# Antibody substitutions against a PqqD family protein

The target is a PqqD family protein from Lactobacillales: MFELLLDTEFLTFSDQAVLVKEGYIFEINETGEEIIRMIIKGNDIDDIKLYLFEKFNVVDKHELDNDVDNFVEFLLKNELARRVL

The starting antibody Fv, with heavy (H:) and light (L:) chains each numbered sequentially, is: VH: EVQLVESGPALVKPTQTLTLTCSFSGFSLSTRGIALSWIRQPPGKALEWLALIYLTEDSKYITYSSSLKTRLTISKDTSKSQVVLTMTNMDPVDTATYYCARSVYDRSRFSDSFDLWGRGTLVTVSS VL: QPVLTQPPSASGTPGQRVTISCSGSSSNIGRYGVSWYQQVPGTAPKLLIYGDDERPSGVPDRFSGSKSATSASLAISGLQSEDEADYYCAAETSSLGEYFVFGGGTKLTVL

Modelled complex:
Amino acid sequence: MFELLLDTEFLTFSDQAVLVKEGYIFEINETGEEIIRMIIKGNDIDDIKLYLFEKFNVVDKHELDNDVDNFVEFLLKNELARRVL
Amino acid sequence: EVQLVESGPALVKPTQTLTLTCSFSGFSLSTRGIALSWIRQPPGKALEWLALIYLTEDSKYITYSSSLKTRLTISKDTSKSQVVLTMTNMDPVDTATYYCARSVYDRSRFSDSFDLWGRGTLVTVSS
Amino acid sequence: QPVLTQPPSASGTPGQRVTISCSGSSSNIGRYGVSWYQQVPGTAPKLLIYGDDERPSGVPDRFSGSKSATSASLAISGLQSEDEADYYCAAETSSLGEYFVFGGGTKLTVL
């Protein structure tokens, strides 16, 4: 469904995760990090929403779905990822 | 025939750099979520995960054991069906059997597991 | 201070049921799948259980797995002498630390 572009690097530090592209650094939180790991493994957005809802003990499903959609939109807008048919 | 084969020196002197190669064959890289790890086991002791690299061509994701990351480098050459681990500044405590292992991702369970292991290669670091 | 803690040993007699525990946390066992590995002395580990409770093809159904929010368990029913081996649990962790961790291993003796 999605894949990181080949020139997007995913780096982790002791207390921070980032995406790096063309000298730009994009800080991401724990939820964003988990979304990136699931994209790398080949999950689609519905898989990601289901996983996060079930595994992270989320109370507000609407807020979760919106946060996932916004993060994916952020990835697409910044050319960090692309849709794959 | 699906295989992983480790190769490298059986004996390394303290302070030297260890280079291990894992040659893989017999499985498709078109499926996402296939990765290769190095895992070591000192004689009579527990398994210790060292590093992981995804084998699919569309991924550059690499990760290392946090305690050893300054000493480890993992790389791949998919055209040669090889993954290479380099570990610097070897010490007698690094004496272990070194395995390469394939992990596969199960989307229905959202989980990884090591479903294929090499036979391992013993590396002795002489004091 | 291992991330996943297993008892160092376990034992049983042929035909009995034995369980091996794996204690972790909500941030590893609670979030990610657990796998179990059998290692016969002198050989490489072999996958027994993945995704908490699934058996790969060729693993007898007398091996079973389960978990709670912070721990996992491997059960071996109808214990056989060939089950004498070391057993390891494994789990993913967050990428800010170890990506994979193994438990310390449990040596199973069949009396």

All structures and binding effects here are computed estimates, and none has been tested experimentally.

## H:Arg107Leu and H:Phe110Pro

Is it true that H:Arg107Leu with H:Phe110Pro would impair recognition?

True; predicted recognition is severely impaired. In CDR-H3, H:Phe110 rests against Met38, Asp47, Leu50 and Tyr51 (unprefixed residues are the target's), while H:Arg107 grazes Gly42, Asn43 and Asp47. The candidate has no reliable pose, but proline probably cannot cover that largely hydrophobic patch, and leucine offers Asp47 no charge.

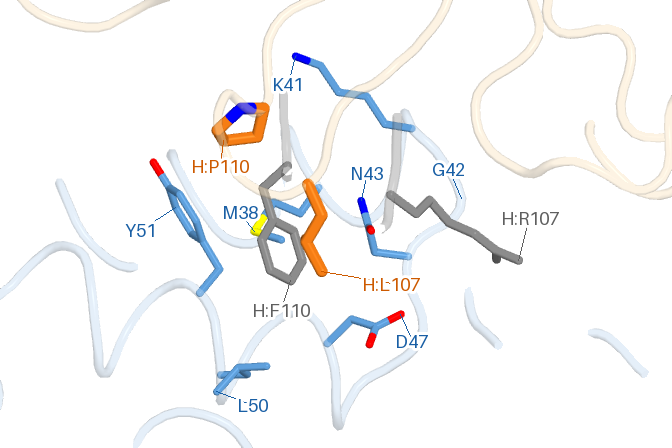
H:Phe110Pro and H:Arg107Leu are shown near Met38, Asp47, Leu50 and Tyr51, with old side chains gray, new ones orange and target residues blue. These views use one predicted model apiece and draw its polar contacts as dashes; the text counts only contacts that most of the models share.

## L:Ser94Phe and L:Leu96Ile

Are L:Ser94Phe and L:Leu96Ile a gain, a loss or a wash?

A predicted wash, so the parent sequence stays. In CDR-L3, L:Ser94 has no steady contact, whereas phenylalanine lies against Glu30 and Glu34. Isoleucine gives up L:Leu96's contacts with Gln16 and Glu33 and only brushes Asp15. The changes may cancel, or both may matter little.

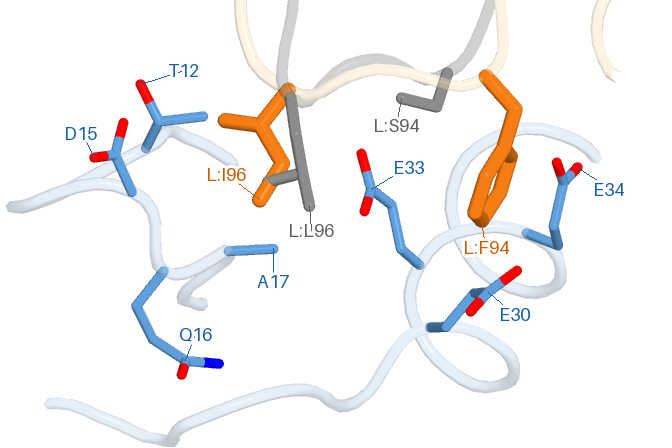
L:Leu96Ile and L:Ser94Phe are shown with Asp15, Gln16, Glu30, Glu33 and Glu34.

## H:Tyr54Arg and H:Tyr61Glu

Does binding survive H:Tyr54Arg and H:Tyr61Glu intact?

No, it is predicted to weaken. Both CDR-H2 tyrosines lean on Ile40, with H:Tyr54 also touching Lys41 and H:Tyr61 touching Phe10. The candidate cannot be placed with confidence. Charged side chains are plausibly poor covers for this nonpolar surface.

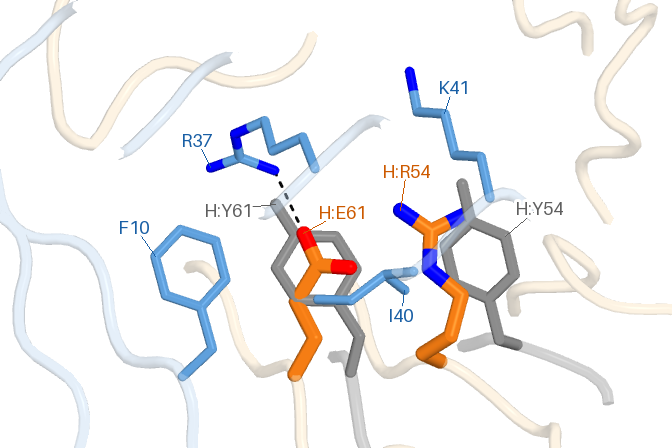
H:Tyr61Glu and H:Tyr54Arg are shown with Phe10, Ile40 and Lys41.

## H:Tyr105Arg and H:Arg107Lys

Could H:Tyr105Arg with H:Arg107Lys weaken the interaction?

Yes, a large loss is expected. H:Tyr105 in CDR-H3 sits against Lys41 and Asn43 and hydrogen-bonds to Asn43, whereas H:Arg107 makes only glancing contact. No dependable pose emerges, but replacing the ring with a positive charge beside Lys41 seems the likelier problem.

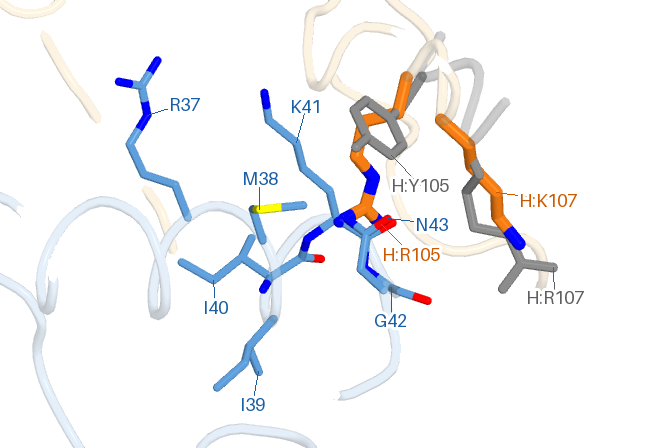
H:Tyr105Arg and H:Arg107Lys are laid onto the parent's pose near Lys41, Gly42 and Asn43.

## L:Arg31Glu and L:Thr93Asp

In which direction do L:Arg31Glu and L:Thr93Asp push binding?

Sharply downward, by prediction. L:Arg31 in CDR-L1 contacts Phe56, and L:Thr93 in CDR-L3 skims Arg37. The candidate's pose is uncertain, though the added acids may be repelled by a target helix that already carries Glu30, Glu33 and Glu34.

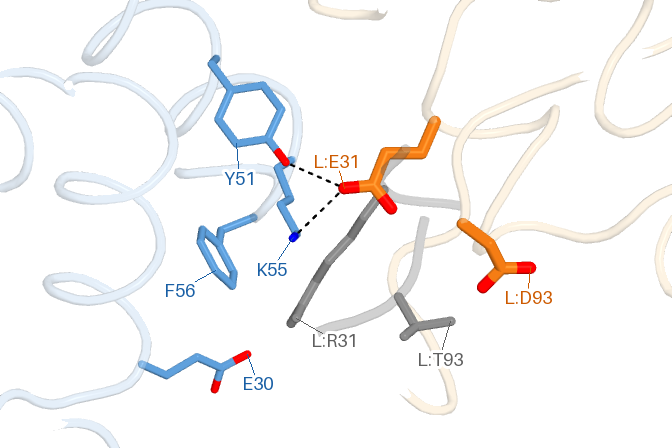
L:Arg31Glu and L:Thr93Asp are shown with Glu30, Tyr51, Lys55 and Phe56.

## H:Arg107Lys and L:Ser94Arg

Do H:Arg107Lys and L:Ser94Arg make the binder stickier?

Yes, it is modeled as stickier, and this candidate becomes the parent sequence. Where arginine hardly engaged, H:Lys107 forms a salt bridge with Asp47 and a hydrogen bond to the Gly42 backbone. L:Arg94 turns an idle position into a salt bridge with Glu33. Either charge pairing could supply the gain, and lysine's presence here casts further suspicion on H:Tyr105Arg in the earlier loss.

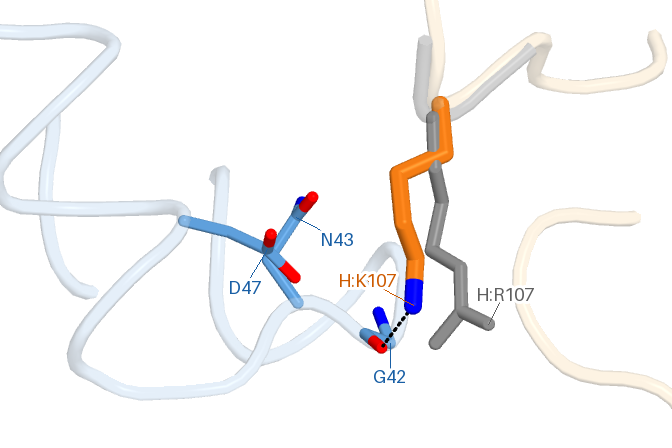
H:Arg107Lys is shown with Gly42, Asn43 and Asp47.

## L:Arg31Glu and L:Leu96Ile

Is it fair to say that L:Arg31Glu with L:Leu96Ile would impair recognition?

Yes, predicted recognition falls steeply, and no trustworthy pose remains. In this parent, L:Arg31 pairs with Glu30 and touches Phe56, while L:Leu96 only grazes Ser14. Since L:Leu96Ile was tolerated in an earlier pair, the charge reversal facing Glu30 is the stronger suspect.

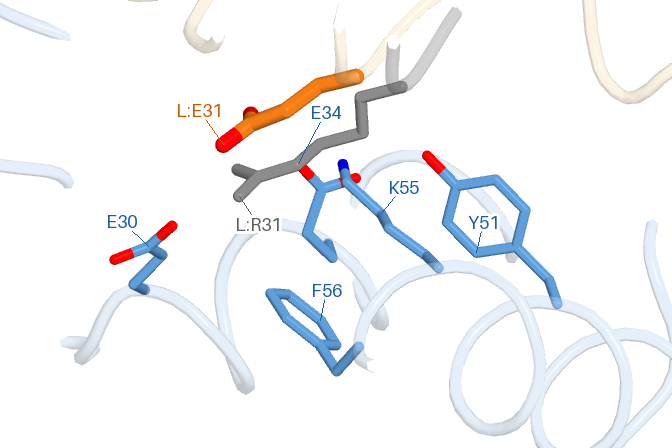
L:Arg31Glu is shown with Glu30, Glu34, Lys55 and Phe56.

## H:Ser103Leu and L:Glu98Trp

As a quick check, do H:Ser103Leu and L:Glu98Trp bring a gain, a loss or a wash?

A computed gain, and both substitutions join the parent sequence. L:Glu98 in CDR-L3 has no lasting contact, but tryptophan settles against Glu34 and Arg37. It probably helps by burying surface and removing an acid near the target's glutamates. H: position 103 makes no steady contact with either residue, though an indirect benefit is possible. The gain comes despite H:Arg32 losing its packing against Glu3.

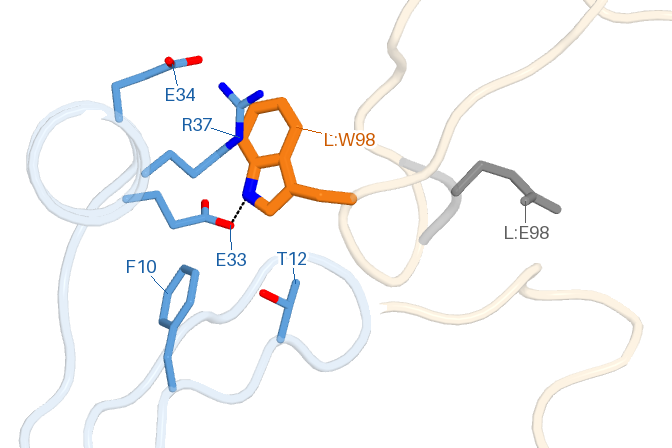
L:Glu98Trp is shown near Phe10, Thr12, Glu34 and Arg37, with the old binder laid onto the new pose.

## H:Phe110Tyr and L:Arg94Lys

Does binding come through H:Phe110Tyr and L:Arg94Lys intact?

No, it weakens in the prediction. Tyrosine keeps Tyr51 and reaches Met38 but loses Asp47 and Leu50, perhaps because its hydroxyl fits poorly. L:Lys94 forms salt bridges with Glu30 and Glu33 but lacks arginine's packing against Glu33. H:Arg32 also loses its hydrogen bond to the Phe2 backbone. Even conservative substitutions can rearrange an interface.

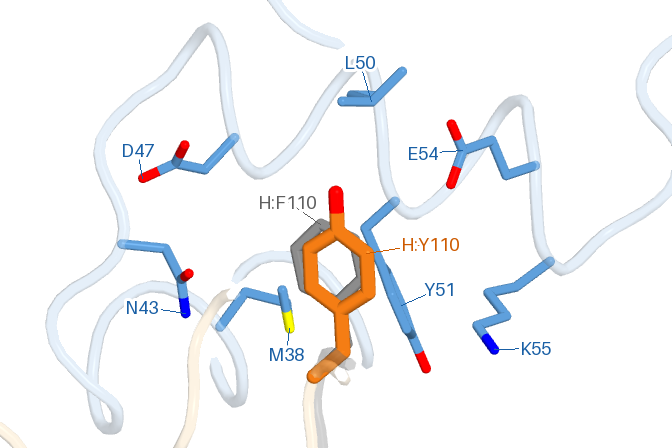
H:Phe110Tyr is shown with Met38, Asp47, Leu50 and Tyr51.

## H:Lys60Tyr and L:Arg94Asn

Might H:Lys60Tyr with L:Arg94Asn weaken the interaction?

Yes, it is expected to. H:Lys60 in CDR-H2 touches Leu6, and L:Arg94 pairs with Glu33, but neither replacement holds a steady contact. Asparagine is short and uncharged, so the lost salt bridge is a plausible cause. A new contact between L:Trp98 and Lys41 does not compensate.

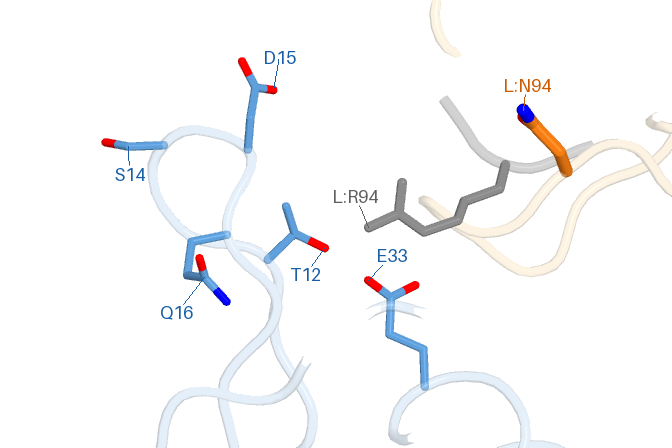
L:Arg94Asn is shown with Ser14, Gln16 and Glu33.

## H:Phe110Val and L:Arg31Tyr

Which way do H:Phe110Val and L:Arg31Tyr move binding?

Far downward, as modeled. Valine touches Met38 and Tyr51 but seems too small to reach Asp47 and Leu50. L:Tyr31 hydrogen-bonds to Glu34 and, through a backbone interaction, to Lys55, yet gives up the Glu30 salt bridge and the Phe56 contact. The new bonds apparently do not repay the lost charge and packing.

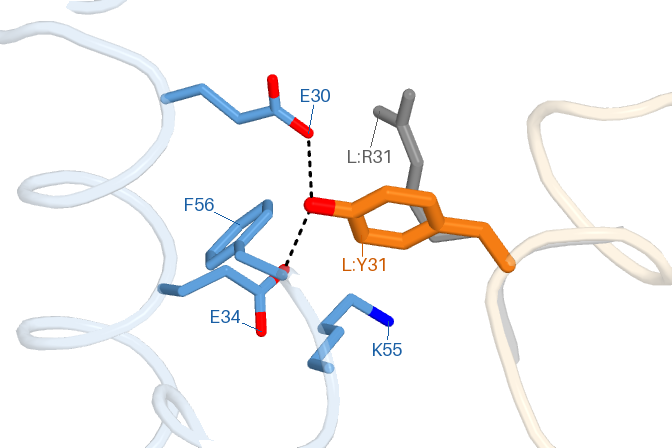
L:Arg31Tyr is shown near Glu30, Glu34, Lys55 and Phe56, with the old binder laid onto the new pose.

## H:Asp58Ser and H:Lys60Asn

Is the binder stickier with H:Asp58Ser and H:Lys60Asn?

Yes, it is predicted to be, and this becomes the parent sequence. H:Asp58 in CDR-H2 sits close to the like-charged Glu3, whereas serine hydrogen-bonds to it, probably turning repulsion into attraction. H:Asn60 retains only a faint touch on Leu6. Elsewhere, L:Arg31 loses Phe56 but gains a salt bridge with Glu34, L:Tyr32 meets Arg37, and L:Arg94 bonds to the Phe13 backbone, so the benefit may be spread out.

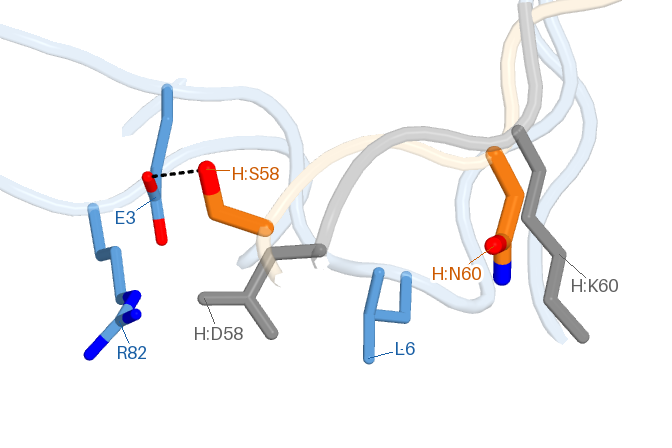
H:Asp58Ser and H:Lys60Asn are shown with Glu3, Leu6 and Arg82.

## L:Tyr32Leu and L:Ser95Gln

L:Tyr32Leu with L:Ser95Gln would impair recognition: true or false?

True, according to the prediction. L:Tyr32 in CDR-L1 hydrogen-bonds to Glu34 and lies against Arg37, while leucine, lacking a hydroxyl, contacts Tyr51 instead. Glutamine loses L:Ser95's light touch on Phe13 and Ser14. L:Arg94 gains a salt bridge with Glu34 but loses its bonds to the Phe13 and Gln16 backbones, and H:Phe110 leaves Met38. The tyrosine may help position its neighbors.

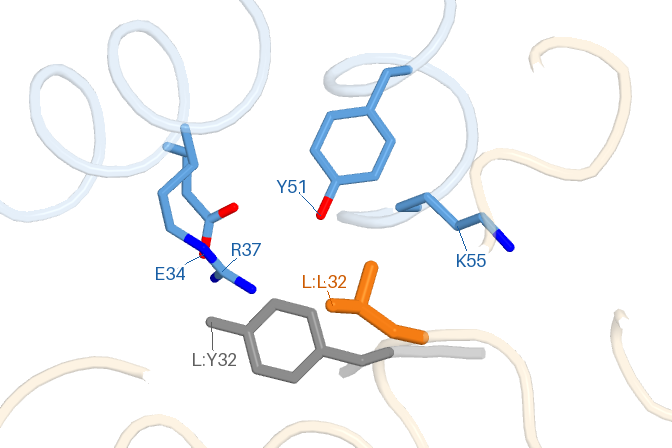
L:Tyr32Leu is shown with Glu34, Arg37 and Tyr51.

## H:Tyr54Met and H:Lys107Asn

Do H:Tyr54Met and H:Lys107Asn amount to a gain, a loss or a wash?

A large predicted loss. Methionine only skims Ile40, where the tyrosine ring sat firmly. Short, neutral asparagine forfeits the Asp47 salt bridge and the Gly42 hydrogen bond. Backbone bonds from L:Arg94 to Phe13 and Gln16 and from L:Trp98 to Thr12 also vanish, suggesting that the damage spreads to the light chain.

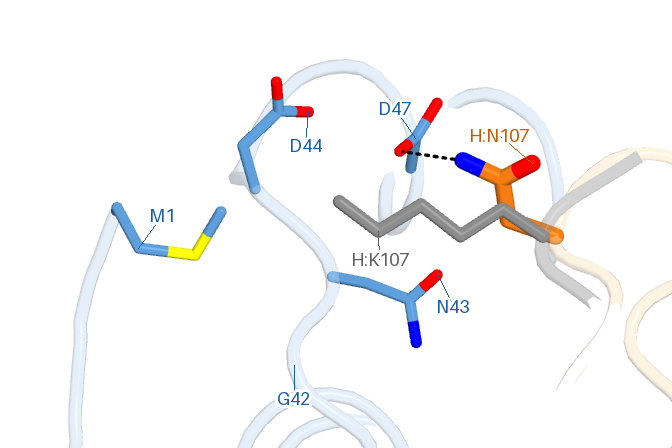
H:Lys107Asn is shown with Gly42, Asn43 and Asp47.

## H:Asn60Pro and H:Phe110Val

Is binding left intact by H:Asn60Pro and H:Phe110Val?

No, modeled binding weakens greatly. Proline sits more firmly against Leu6, but valine keeps only Tyr51, abandoning Met38, Asp47 and Leu50. H:Lys107 loses its bond to Gly42, and the Thr12 backbone bond passes from L:Trp98 to L:Gly97. Both candidates with H:Val110 fare much worse, which implicates the missing ring, although proline could also distort CDR-H2.

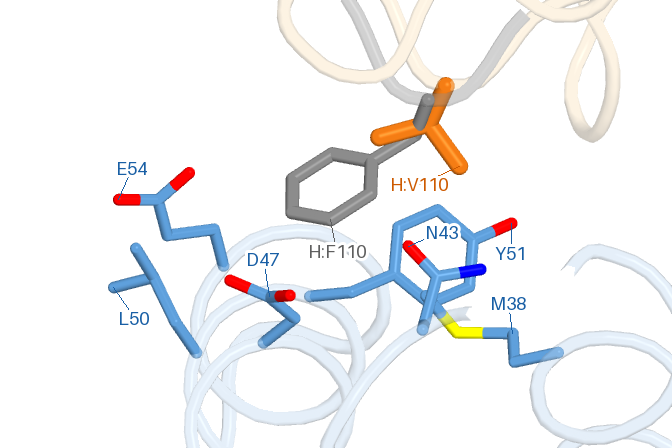
H:Phe110Val is shown with Met38, Asp47, Leu50 and Tyr51.

## L:Tyr32Leu and L:Glu92Leu

Could L:Tyr32Leu with L:Glu92Leu weaken the interaction?

Yes, severely in the prediction. L:Leu32 again trades Glu34 and Arg37 for Tyr51. L:Glu92 in CDR-L3 forms salt bridges with Arg37 and Lys41, which leucine merely brushes. The pose shifts, and L:Arg94 loses its backbone bonds and its packing against Glu33. The drop exceeds that of the other L:Tyr32Leu candidate, suggesting that the acid is an anchor.

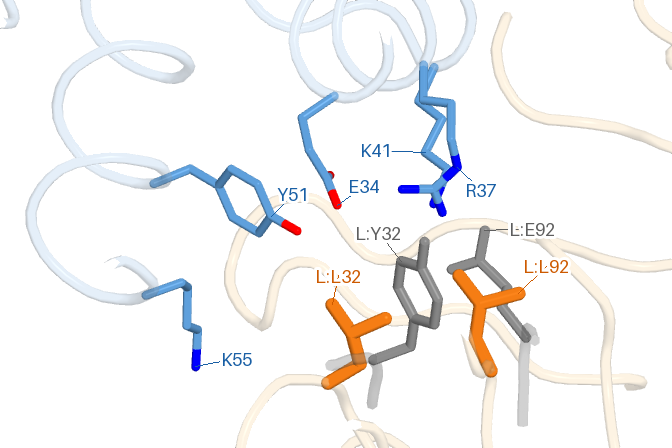
L:Tyr32Leu and L:Glu92Leu are shown with Glu34, Arg37, Lys41 and Tyr51.

## The resulting design

The best design carries H:Asp58Ser, H:Lys60Asn, H:Ser103Leu, H:Arg107Lys, L:Ser94Arg and L:Glu98Trp. It is predicted to bind far better than the starting antibody, with a confidently modeled interface.

Its sequence is: VH: EVQLVESGPALVKPTQTLTLTCSFSGFSLSTRGIALSWIRQPPGKALEWLALIYLTESSNYITYSSSLKTRLTISKDTSKSQVVLTMTNMDPVDTATYYCARLVYDKSRFSDSFDLWGRGTLVTVSS VL: QPVLTQPPSASGTPGQRVTISCSGSSSNIGRYGVSWYQQVPGTAPKLLIYGDDERPSGVPDRFSGSKSATSASLAISGLQSEDEADYYCAAETRSLGWYFVFGGGTKLTVL

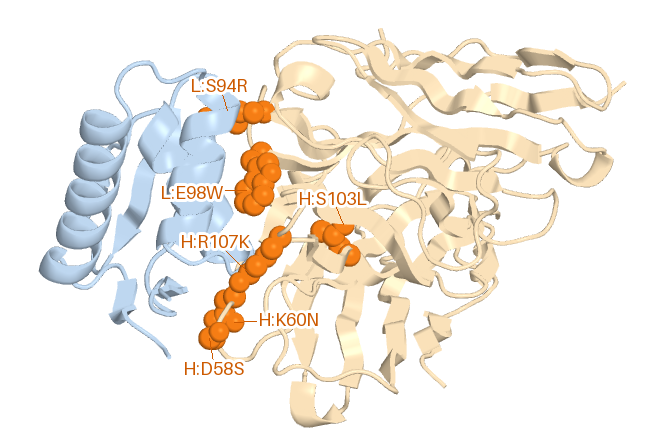
The whole final complex is shown with the target pale blue, the binder pale orange and side chains that differ from the start as orange spheres.

## What this target wants

Because the substitutions come in pairs, individual roles remain inferences. The predictions favor aromatic rings on the target's nonpolar surfaces: H:Phe110 over Met38, Leu50 and Tyr51, H:Tyr54 and H:Tyr61 around Ile40, and L:Trp98 against Phe10, Thr12, Arg37 and Lys41. They also favor tyrosines that both pack and hydrogen-bond, with H:Tyr105 at Asn43 and L:Tyr32 at Glu34.

The favored charges match their local surroundings. L:Arg31 and L:Arg94 face Glu30, Glu33 and Glu34, and H:Lys107 faces Asp47. L:Glu92 meets Arg37 and Lys41, with H:Asp112 also pairing with Lys41. Glu3 suits H:Arg32 and a small, neutral hydrogen-bond partner such as H:Ser58.

The predictions argue against placing acids beside the target's glutamates, removing the charges that form salt bridges, and replacing the interface rings with smaller or charged side chains. The most promising places to change appear to be those that are idle, loosely engaged or facing a like charge.